The target was a DZANK-type domain-containing protein from Acidimicrobiales.

Target sequence: MSNSAGSTDSTGSTGSALHCTSCGRPSSECAGCGRELDPPRFCATCGTRLAVRVSPAGYIGRCKHHGEVARS

Starting antibody Fv, numbered sequentially along each chain: VH: EVQLVQSGAEVKKPGESLKISCKGSGYTFTDFDIGWVRQMPGKGLEWMGYINPLNSKTRYSEKFKVQVTISADKSISTAYLQWSSLKASDTAMYYCARENSRNVLGHFLDVWGQGTLVTVSS VL: DIVMTQTPLSLSVTPGQPASISCRSSQSLVDSLGVNLLHWYLQKPGQSPQLLIYEASNRFSGVPDRFSGSGSGTDFTLKISRVEAEDVGVYYCMQDYNIPDTFGQGTKVEIK

Predicted starting complex, target first:
Amino acid sequence: MSNSAGSTDSTGSTGSALHCTSCGRPSSECAGCGRELDPPRFCATCGTRLAVRVSPAGYIGRCKHHGEVARS
Amino acid sequence: EVQLVQSGAEVKKPGESLKISCKGSGYTFTDFDIGWVRQMPGKGLEWMGYINPLNSKTRYSEKFKVQVTISADKSISTAYLQWSSLKASDTAMYYCARENSRNVLGHFLDVWGQGTLVTVSS
Amino acid sequence: DIVMTQTPLSLSVTPGQPASISCRSSQSLVDSLGVNLLHWYLQKPGQSPQLLIYEASNRFSGVPDRFSGSGSGTDFTLKISRVEAEDVGVYYCMQDYNIPDTFGQGTKVEIK
């Protein structure tokens, strides 16, 4: 079965675009694919995979380009 | 067992194209980035860049940005390094390596392929 | 780019004796969380590199306890308490604090 979507919700805004923290794609291309309480896996600013340390107290996520970008 | 297995050695002439491969097994391929490292004959290690196999996002060392293309096919757990036009100065050993980012704050190279020797001579 | 400088570049050791390798970075490798983003690799003759120490002082799985890493900021040391024949090869430090990742020049360790 071929999947030919006729339109998308892509906004195309370059200066305000954010990346999905669960898949790393631009937010305009992702309809929210993570669970609310999961640690983010990707940097919201650039989409790069985060290094993530998890503990009973929460998590800390580090982007190679932006440093600490996530904390619970 | 986590493994990265690379394609075999290549002997090429200047101007030819080349695509070498790095196949991951024993882990979920899309959970880790794959980096590429060059080692020129008798020289040290140079990080070239990486790819996120889940979304194909790449980052390159500026030195290599226009010289190579890094890609991946997640359906077969394989990353690639390719040249559109080889030069004699591309003669080197090329390694792929898995970048670990779980339960750490770095992206260090924890599993390495066996290397692919590329020789470019006229 | 962060420059990584290793000393010495070559080291010849009697079996059973200690060895020490220094790595200095051109800027601090400590992130805002206090972790040193500095790692050590060994490339044995004819082999691909292998991880020894990650984040300055943590031994990777399967690495013998005669290997230890220490240091912080810009100064790091890898020590081998008793060098064995299987430890010959080239040792590299590497930082992943900034892109591009960069390696030191390598320290060749030989048995005399």

All structures and binding changes were computed rather than measured, and reflect a model's assessment of each variant's interface.

In trial 1, with heavy-chain Asn52Thr, Asn103Ser and Gly106Arg, predicted affinity decreased relative to the start. Asn52 had hydrogen-bonded to target Arg49, Asn103 had paired backbones with target Val52, and Gly106 had grazed target Ala51. Arginine may have been too bulky there, but the variant could not be placed reliably, leaving the cause open.

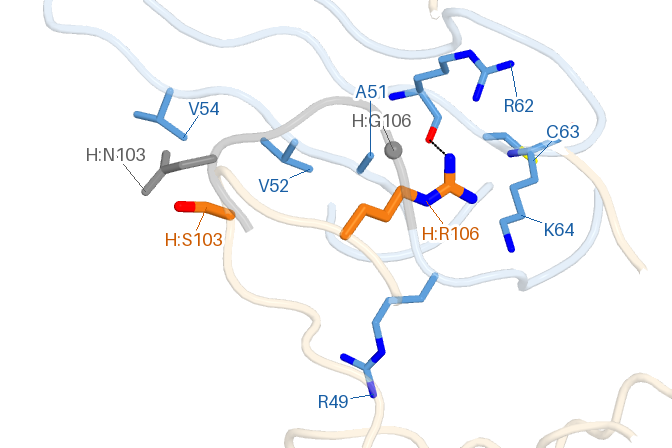
Heavy-chain Asn103Ser and Gly106Arg near target Ala51 and Val52, with old side chains gray, new ones orange and target residues blue. Only one of the repeated predictions is pictured each time, with dashes for its possible hydrogen bonds; the text counts only contacts that most of the models share.

In trial 2, incorporating heavy-chain Asp33Glu reduced predicted affinity. Aspartate had rested against target Arg49 and formed a salt bridge with it. No dependable binding geometry emerged for glutamate, but since the charge was unchanged, its extra length was the likely difficulty.

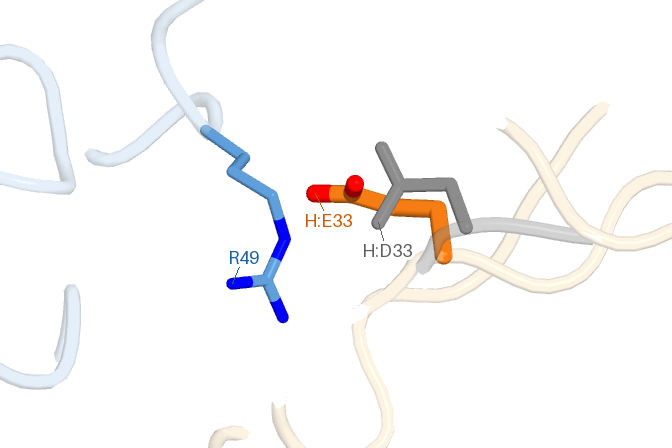
Heavy-chain Asp33Glu beside target Arg49.

Trial 3 combined heavy-chain Asn52Asp and His107Tyr, and its computed affinity was higher, making it the running best. Asp52 turned a hydrogen bond with target Arg49 into a salt bridge. Histidine had lain against target Ala51 and Lys64, whereas tyrosine also covered Arg49 and Leu50 and hydrogen-bonded to the target backbone at Arg49, Ala51, Arg62 and Lys64. The complementary charge, the longer hydroxyl-bearing side chain, or both could have supplied the gain.

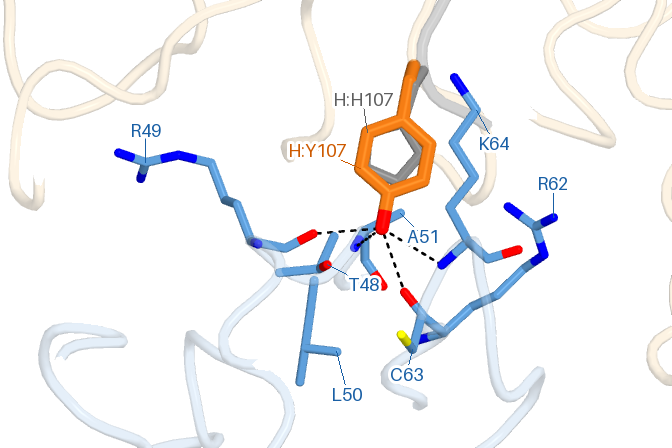
Heavy-chain His107Tyr among target Arg49, Leu50, Ala51, Arg62 and Lys64.

In trial 4, heavy-chain Tyr107Met with light-chain Leu33Tyr and Leu37Trp was predicted to leave the binder far less able to bind. Methionine still touched target Ala51 and Lys64 but made none of tyrosine's hydrogen bonds. The light-chain aromatics added contacts, Tyr33 with target Glu68 and Arg71 and Trp37 with target Ala51. Yet heavy-chain Ser101 and Asn103 lost their backbone pairing with target Val52, suggesting that their loop, CDR-H3, had shifted.

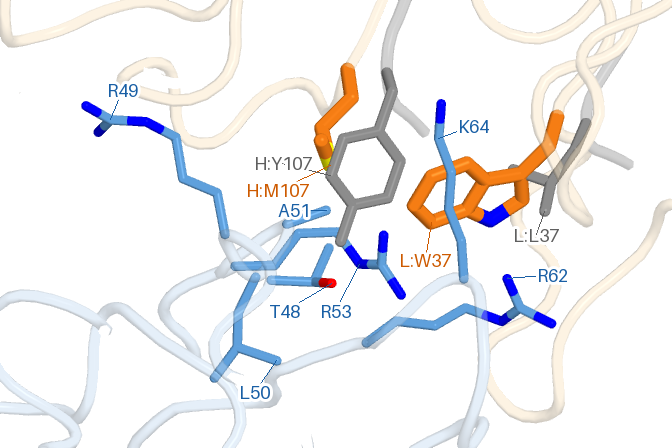
Heavy-chain Tyr107Met and light-chain Leu37Trp near target Ala51, Arg62 and Lys64.

The variant in trial 5, carrying heavy-chain Tyr50Glu and Tyr107Val with light-chain Asp96Gln, bound far more weakly in the model. Tyr50 had only brushed target Thr48, and Asp96 target Arg62 and Lys64. A short valine could hardly have reproduced the hydrogen bonds and broad packing of Tyr107, although without a trustworthy complex this remained an inference.

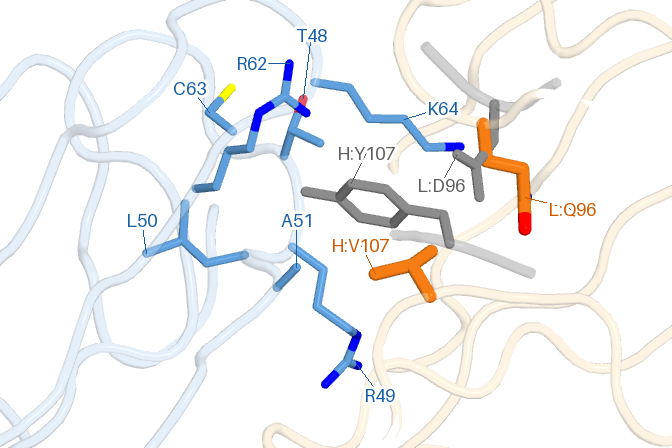
Heavy-chain Tyr107Val and light-chain Asp96Gln near target Arg49, Arg62 and Lys64.

After light-chain Leu33Val in trial 6, predicted binding improved, and the mutation was carried forward. Both side chains sat against target Ile60, so the new contacts lay elsewhere: heavy-chain Glu99 formed a salt bridge with target Lys64, and heavy-chain Leu105 reached target Ile60. The shorter side chain may have let CDR-H3 settle closer in this setting.

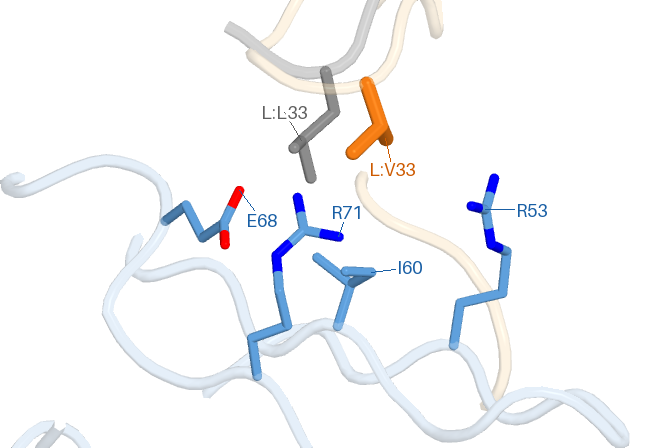
Light-chain Leu33Val beside target Ile60, Glu68 and Arg71.

With heavy-chain Val104Arg and Phe108Ala plus light-chain Val33Leu in trial 7, expected affinity fell steeply. Val104 had paired backbones with target Val52, whereas arginine bonded to the backbone of target Val54. The contacts gained in trial 6 disappeared, and new salt bridges to target Arg53 and Arg62 evidently did not compensate. Neither residue at heavy-chain 108 touched the target steadily, though phenylalanine may have supported the loop from within.

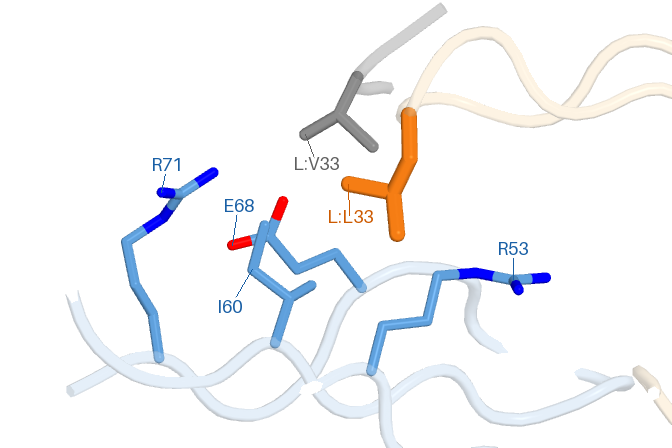
Light-chain Val33Leu near target Arg53, Ile60 and Glu68.

Introducing heavy-chain Phe32Thr and Arg59Asn with light-chain Ile99Gln in trial 8 did not appreciably alter predicted affinity, and the running best stood. Asn59 lost arginine's hydrogen bonds to target Thr48 and His65 but still leaned on His65. Gln99 covered target Lys64 and His65 as isoleucine had, and position 32 stayed peripheral. Target Lys64 exchanged a salt bridge with light-chain Asp101 for one with heavy-chain Asp33, so gains and losses may have balanced.

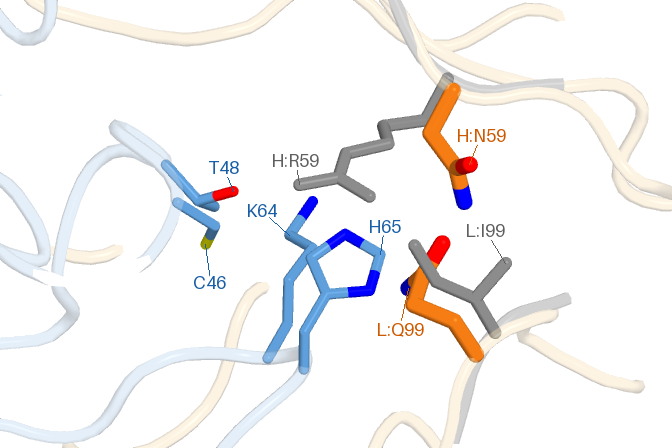
Light-chain Ile99Gln and heavy-chain Arg59Asn near target Thr48, Lys64 and His65.

Trial 9 brought together heavy-chain Leu54Val and Val104Thr with light-chain Val33Leu, and its modelled affinity was lower than that of the running best. Threonine preserved the backbone bond to target Val52. The shorter residue at heavy-chain 54 kept target Phe42 but no longer reached Cys23, and heavy-chain Glu99 again lost its salt bridge to target Lys64. No single mutation could be held responsible.

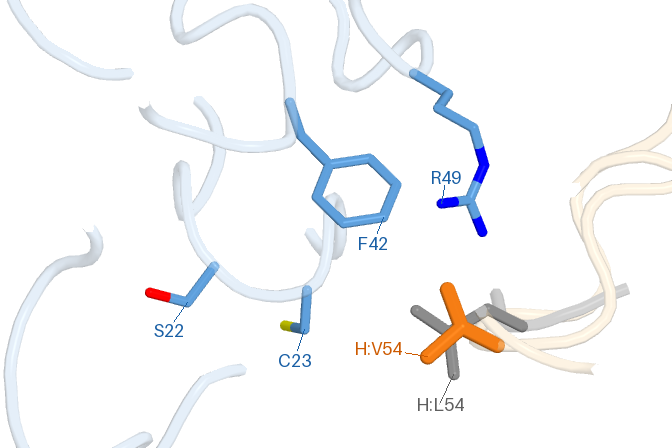
Heavy-chain Leu54Val beside target Cys23 and Phe42.

In trial 10, heavy-chain Arg59Leu and light-chain Asp31Tyr were predicted to leave the binder about as able to bind, and neither was kept. Leu59 stayed against target His65 without arginine's hydrogen bonds. Where aspartate had scarcely reached target Arg62, Tyr31 lay across Arg62 and Gly67 and bonded to the target backbone at Glu68. One effect may have offset the other.

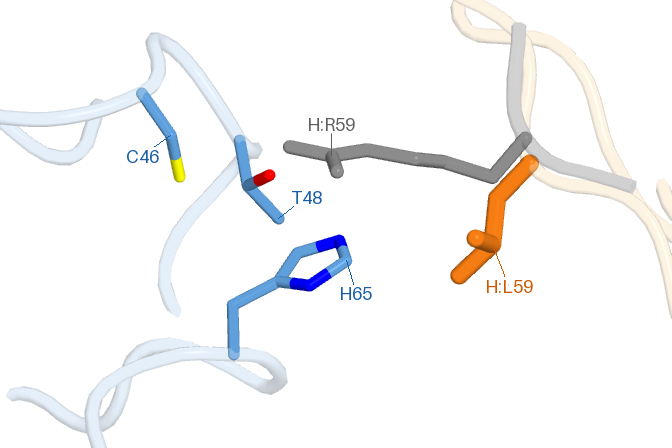
Heavy-chain Arg59Leu near target Cys46, Thr48 and His65.

The variant in trial 11, with heavy-chain Asp52Lys and light-chain Leu37Val, was computed to bind far more weakly. Asp52 had formed a salt bridge with target Arg49, and Leu37 had rested on target Arg62. Lysine presumably replaced attraction with repulsion, but the model found no convincing placement, and the shorter valine could also have contributed.

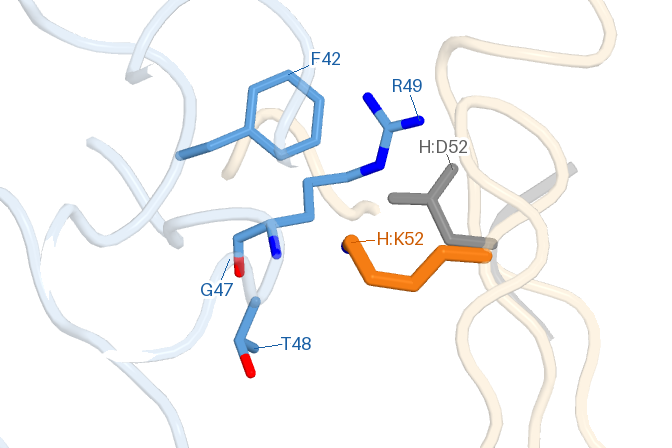
Heavy-chain Asp52Lys, superimposed on the running best's pose, near target Phe42 and Arg49.

After heavy-chain Tyr50His and Ser101Gly in trial 12, predicted binding deteriorated sharply. Glycine kept the backbone bond to target Val52 but lost serine's packing against target Ala51, while position 50 remained marginal to the interface. These small changes did not explain so large a decline, though glycine may have loosened the loop.

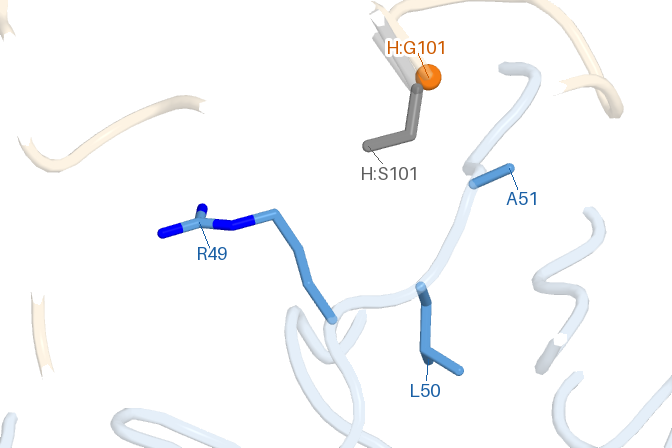
Heavy-chain Ser101Gly near target Arg49, Leu50 and Ala51.

With heavy-chain Asp33Asn and Asn55Leu plus light-chain Asp31Phe in trial 13, predicted affinity increased, and all three joined the running best. Asn33 held target Arg49 by a hydrogen bond instead of a salt bridge. Leu55 traded a bond to the backbone of target Cys23 for nonpolar contact with target Gly24 and Phe42. Phe31 replaced a glancing contact with packing across target Arg62, Gly67 and Glu68, while light-chain Asp96 gained a salt bridge to Arg62. Greater burial of nonpolar surface plausibly helped, but no mutation was tested alone.

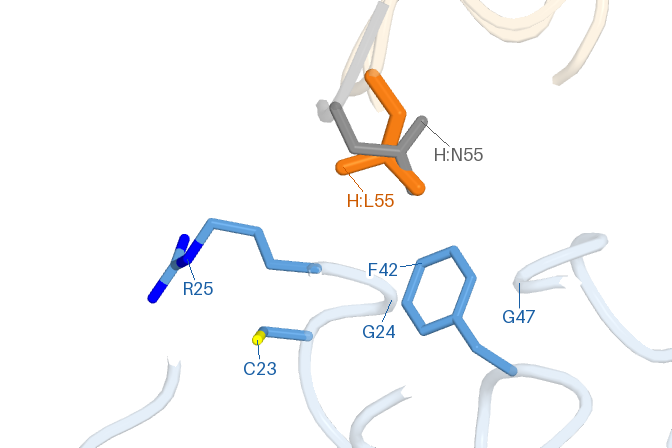
Heavy-chain Asn55Leu beside target Cys23, Gly24 and Phe42.

Incorporating heavy-chain Phe32Tyr in trial 14 left computed affinity essentially unaltered, and it was not retained. Either ring only skimmed target Arg49, so the added hydroxyl apparently found nothing useful to engage.

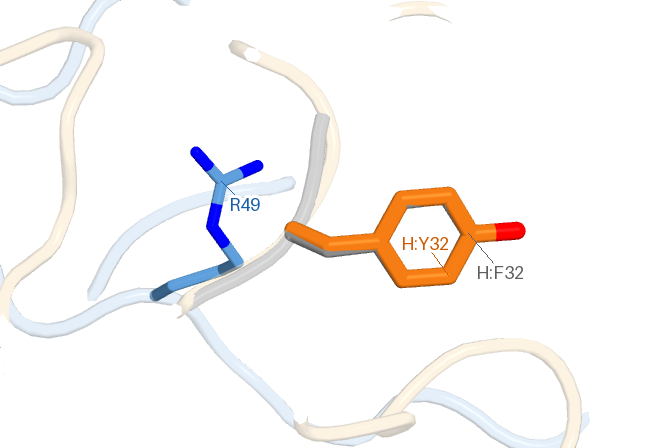
Heavy-chain Phe32Tyr near target Arg49.

Trial 15 combined heavy-chain Tyr50Trp, Asp52Tyr and Tyr107Trp, and its predicted affinity was far below that of the running best. Trp50 pressed on target Thr48, and Tyr52 on target Phe42 and Arg49, but the salt bridge to Arg49 vanished, as did hydrogen bonds to it from heavy-chain Thr30 and Asn33. Trp107 kept most of tyrosine's packing and none of its bonds to the target backbone. Aromatic bulk seemed a poor substitute for these polar interactions.

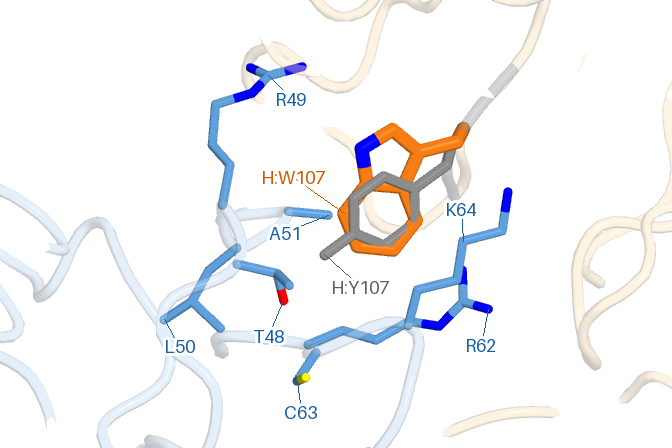
Heavy-chain Tyr107Trp among target Arg49, Leu50, Ala51, Arg62 and Lys64.

In trial 16, heavy-chain Asn103Asp and light-chain Val33Leu were expected to leave the binder roughly as able to bind, and the running best stood. Asp103 made the same bonds as asparagine to the backbone of target Val52 and Val54. Leucine, like valine, touched target Ile60, suggesting that valine's earlier advantage depended on its surroundings or was masked here.

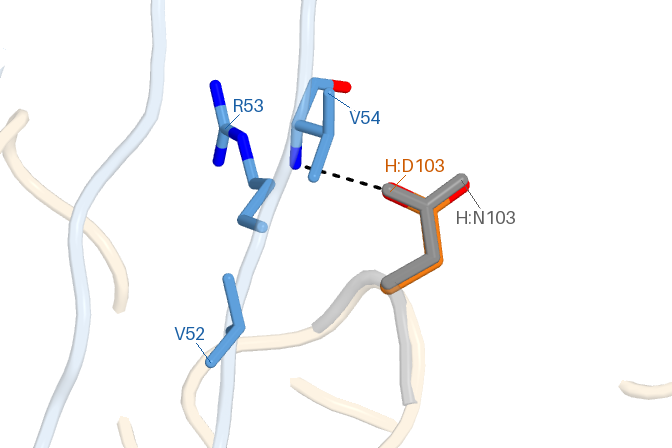
Heavy-chain Asn103Asp alongside target Val52, Arg53 and Val54.

The best design overall came from trial 13 and was predicted to bind far better than the start. It carried heavy-chain Asp33Asn, Asn52Asp, Asn55Leu and His107Tyr, with light-chain Asp31Phe and Leu33Val.

Final sequence: VH: EVQLVQSGAEVKKPGESLKISCKGSGYTFTDFNIGWVRQMPGKGLEWMGYIDPLLSKTRYSEKFKVQVTISADKSISTAYLQWSSLKASDTAMYYCARENSRNVLGYFLDVWGQGTLVTVSS VL: DIVMTQTPLSLSVTPGQPASISCRSSQSLVFSVGVNLLHWYLQKPGQSPQLLIYEASNRFSGVPDRFSGSGSGTDFTLKISRVEAEDVGVYYCMQDYNIPDTFGQGTKVEIK

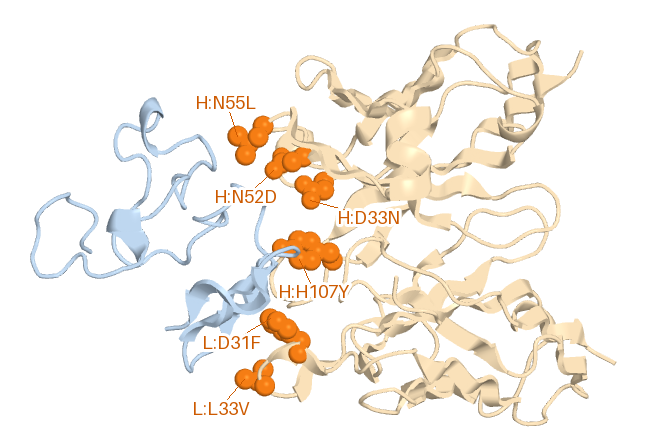
The final complex, with the target pale blue, the binder pale orange and side chains differing from the start as orange spheres.

The predictions favored a binder whose heavy-chain residues 101, 103 and 104 paired backbones with the target strand at Val52, with tyrosine at heavy-chain 107 supplying both packing and hydrogen bonds. Around target Arg49 they favored short polar partners, aspartate at heavy-chain 52 and asparagine at 33, while acidic residues met target Arg62 and Lys64. Nonpolar side chains suited the flanks: leucines at heavy-chain 54 and 55 near target Phe42, phenylalanine at light-chain 31 over target Arg62, and valine at light-chain 33 against target Ile60. Heavy-chain 32 and 59 and light-chain 99 appeared tolerant.

Although most mutations were judged in groups, the predictions argued against replacing heavy-chain Tyr107 or Tyr50, placing positive charge or bulk at heavy-chain 52, lengthening the acid at heavy-chain 33, or disturbing the fit of CDR-H3 along the target strand.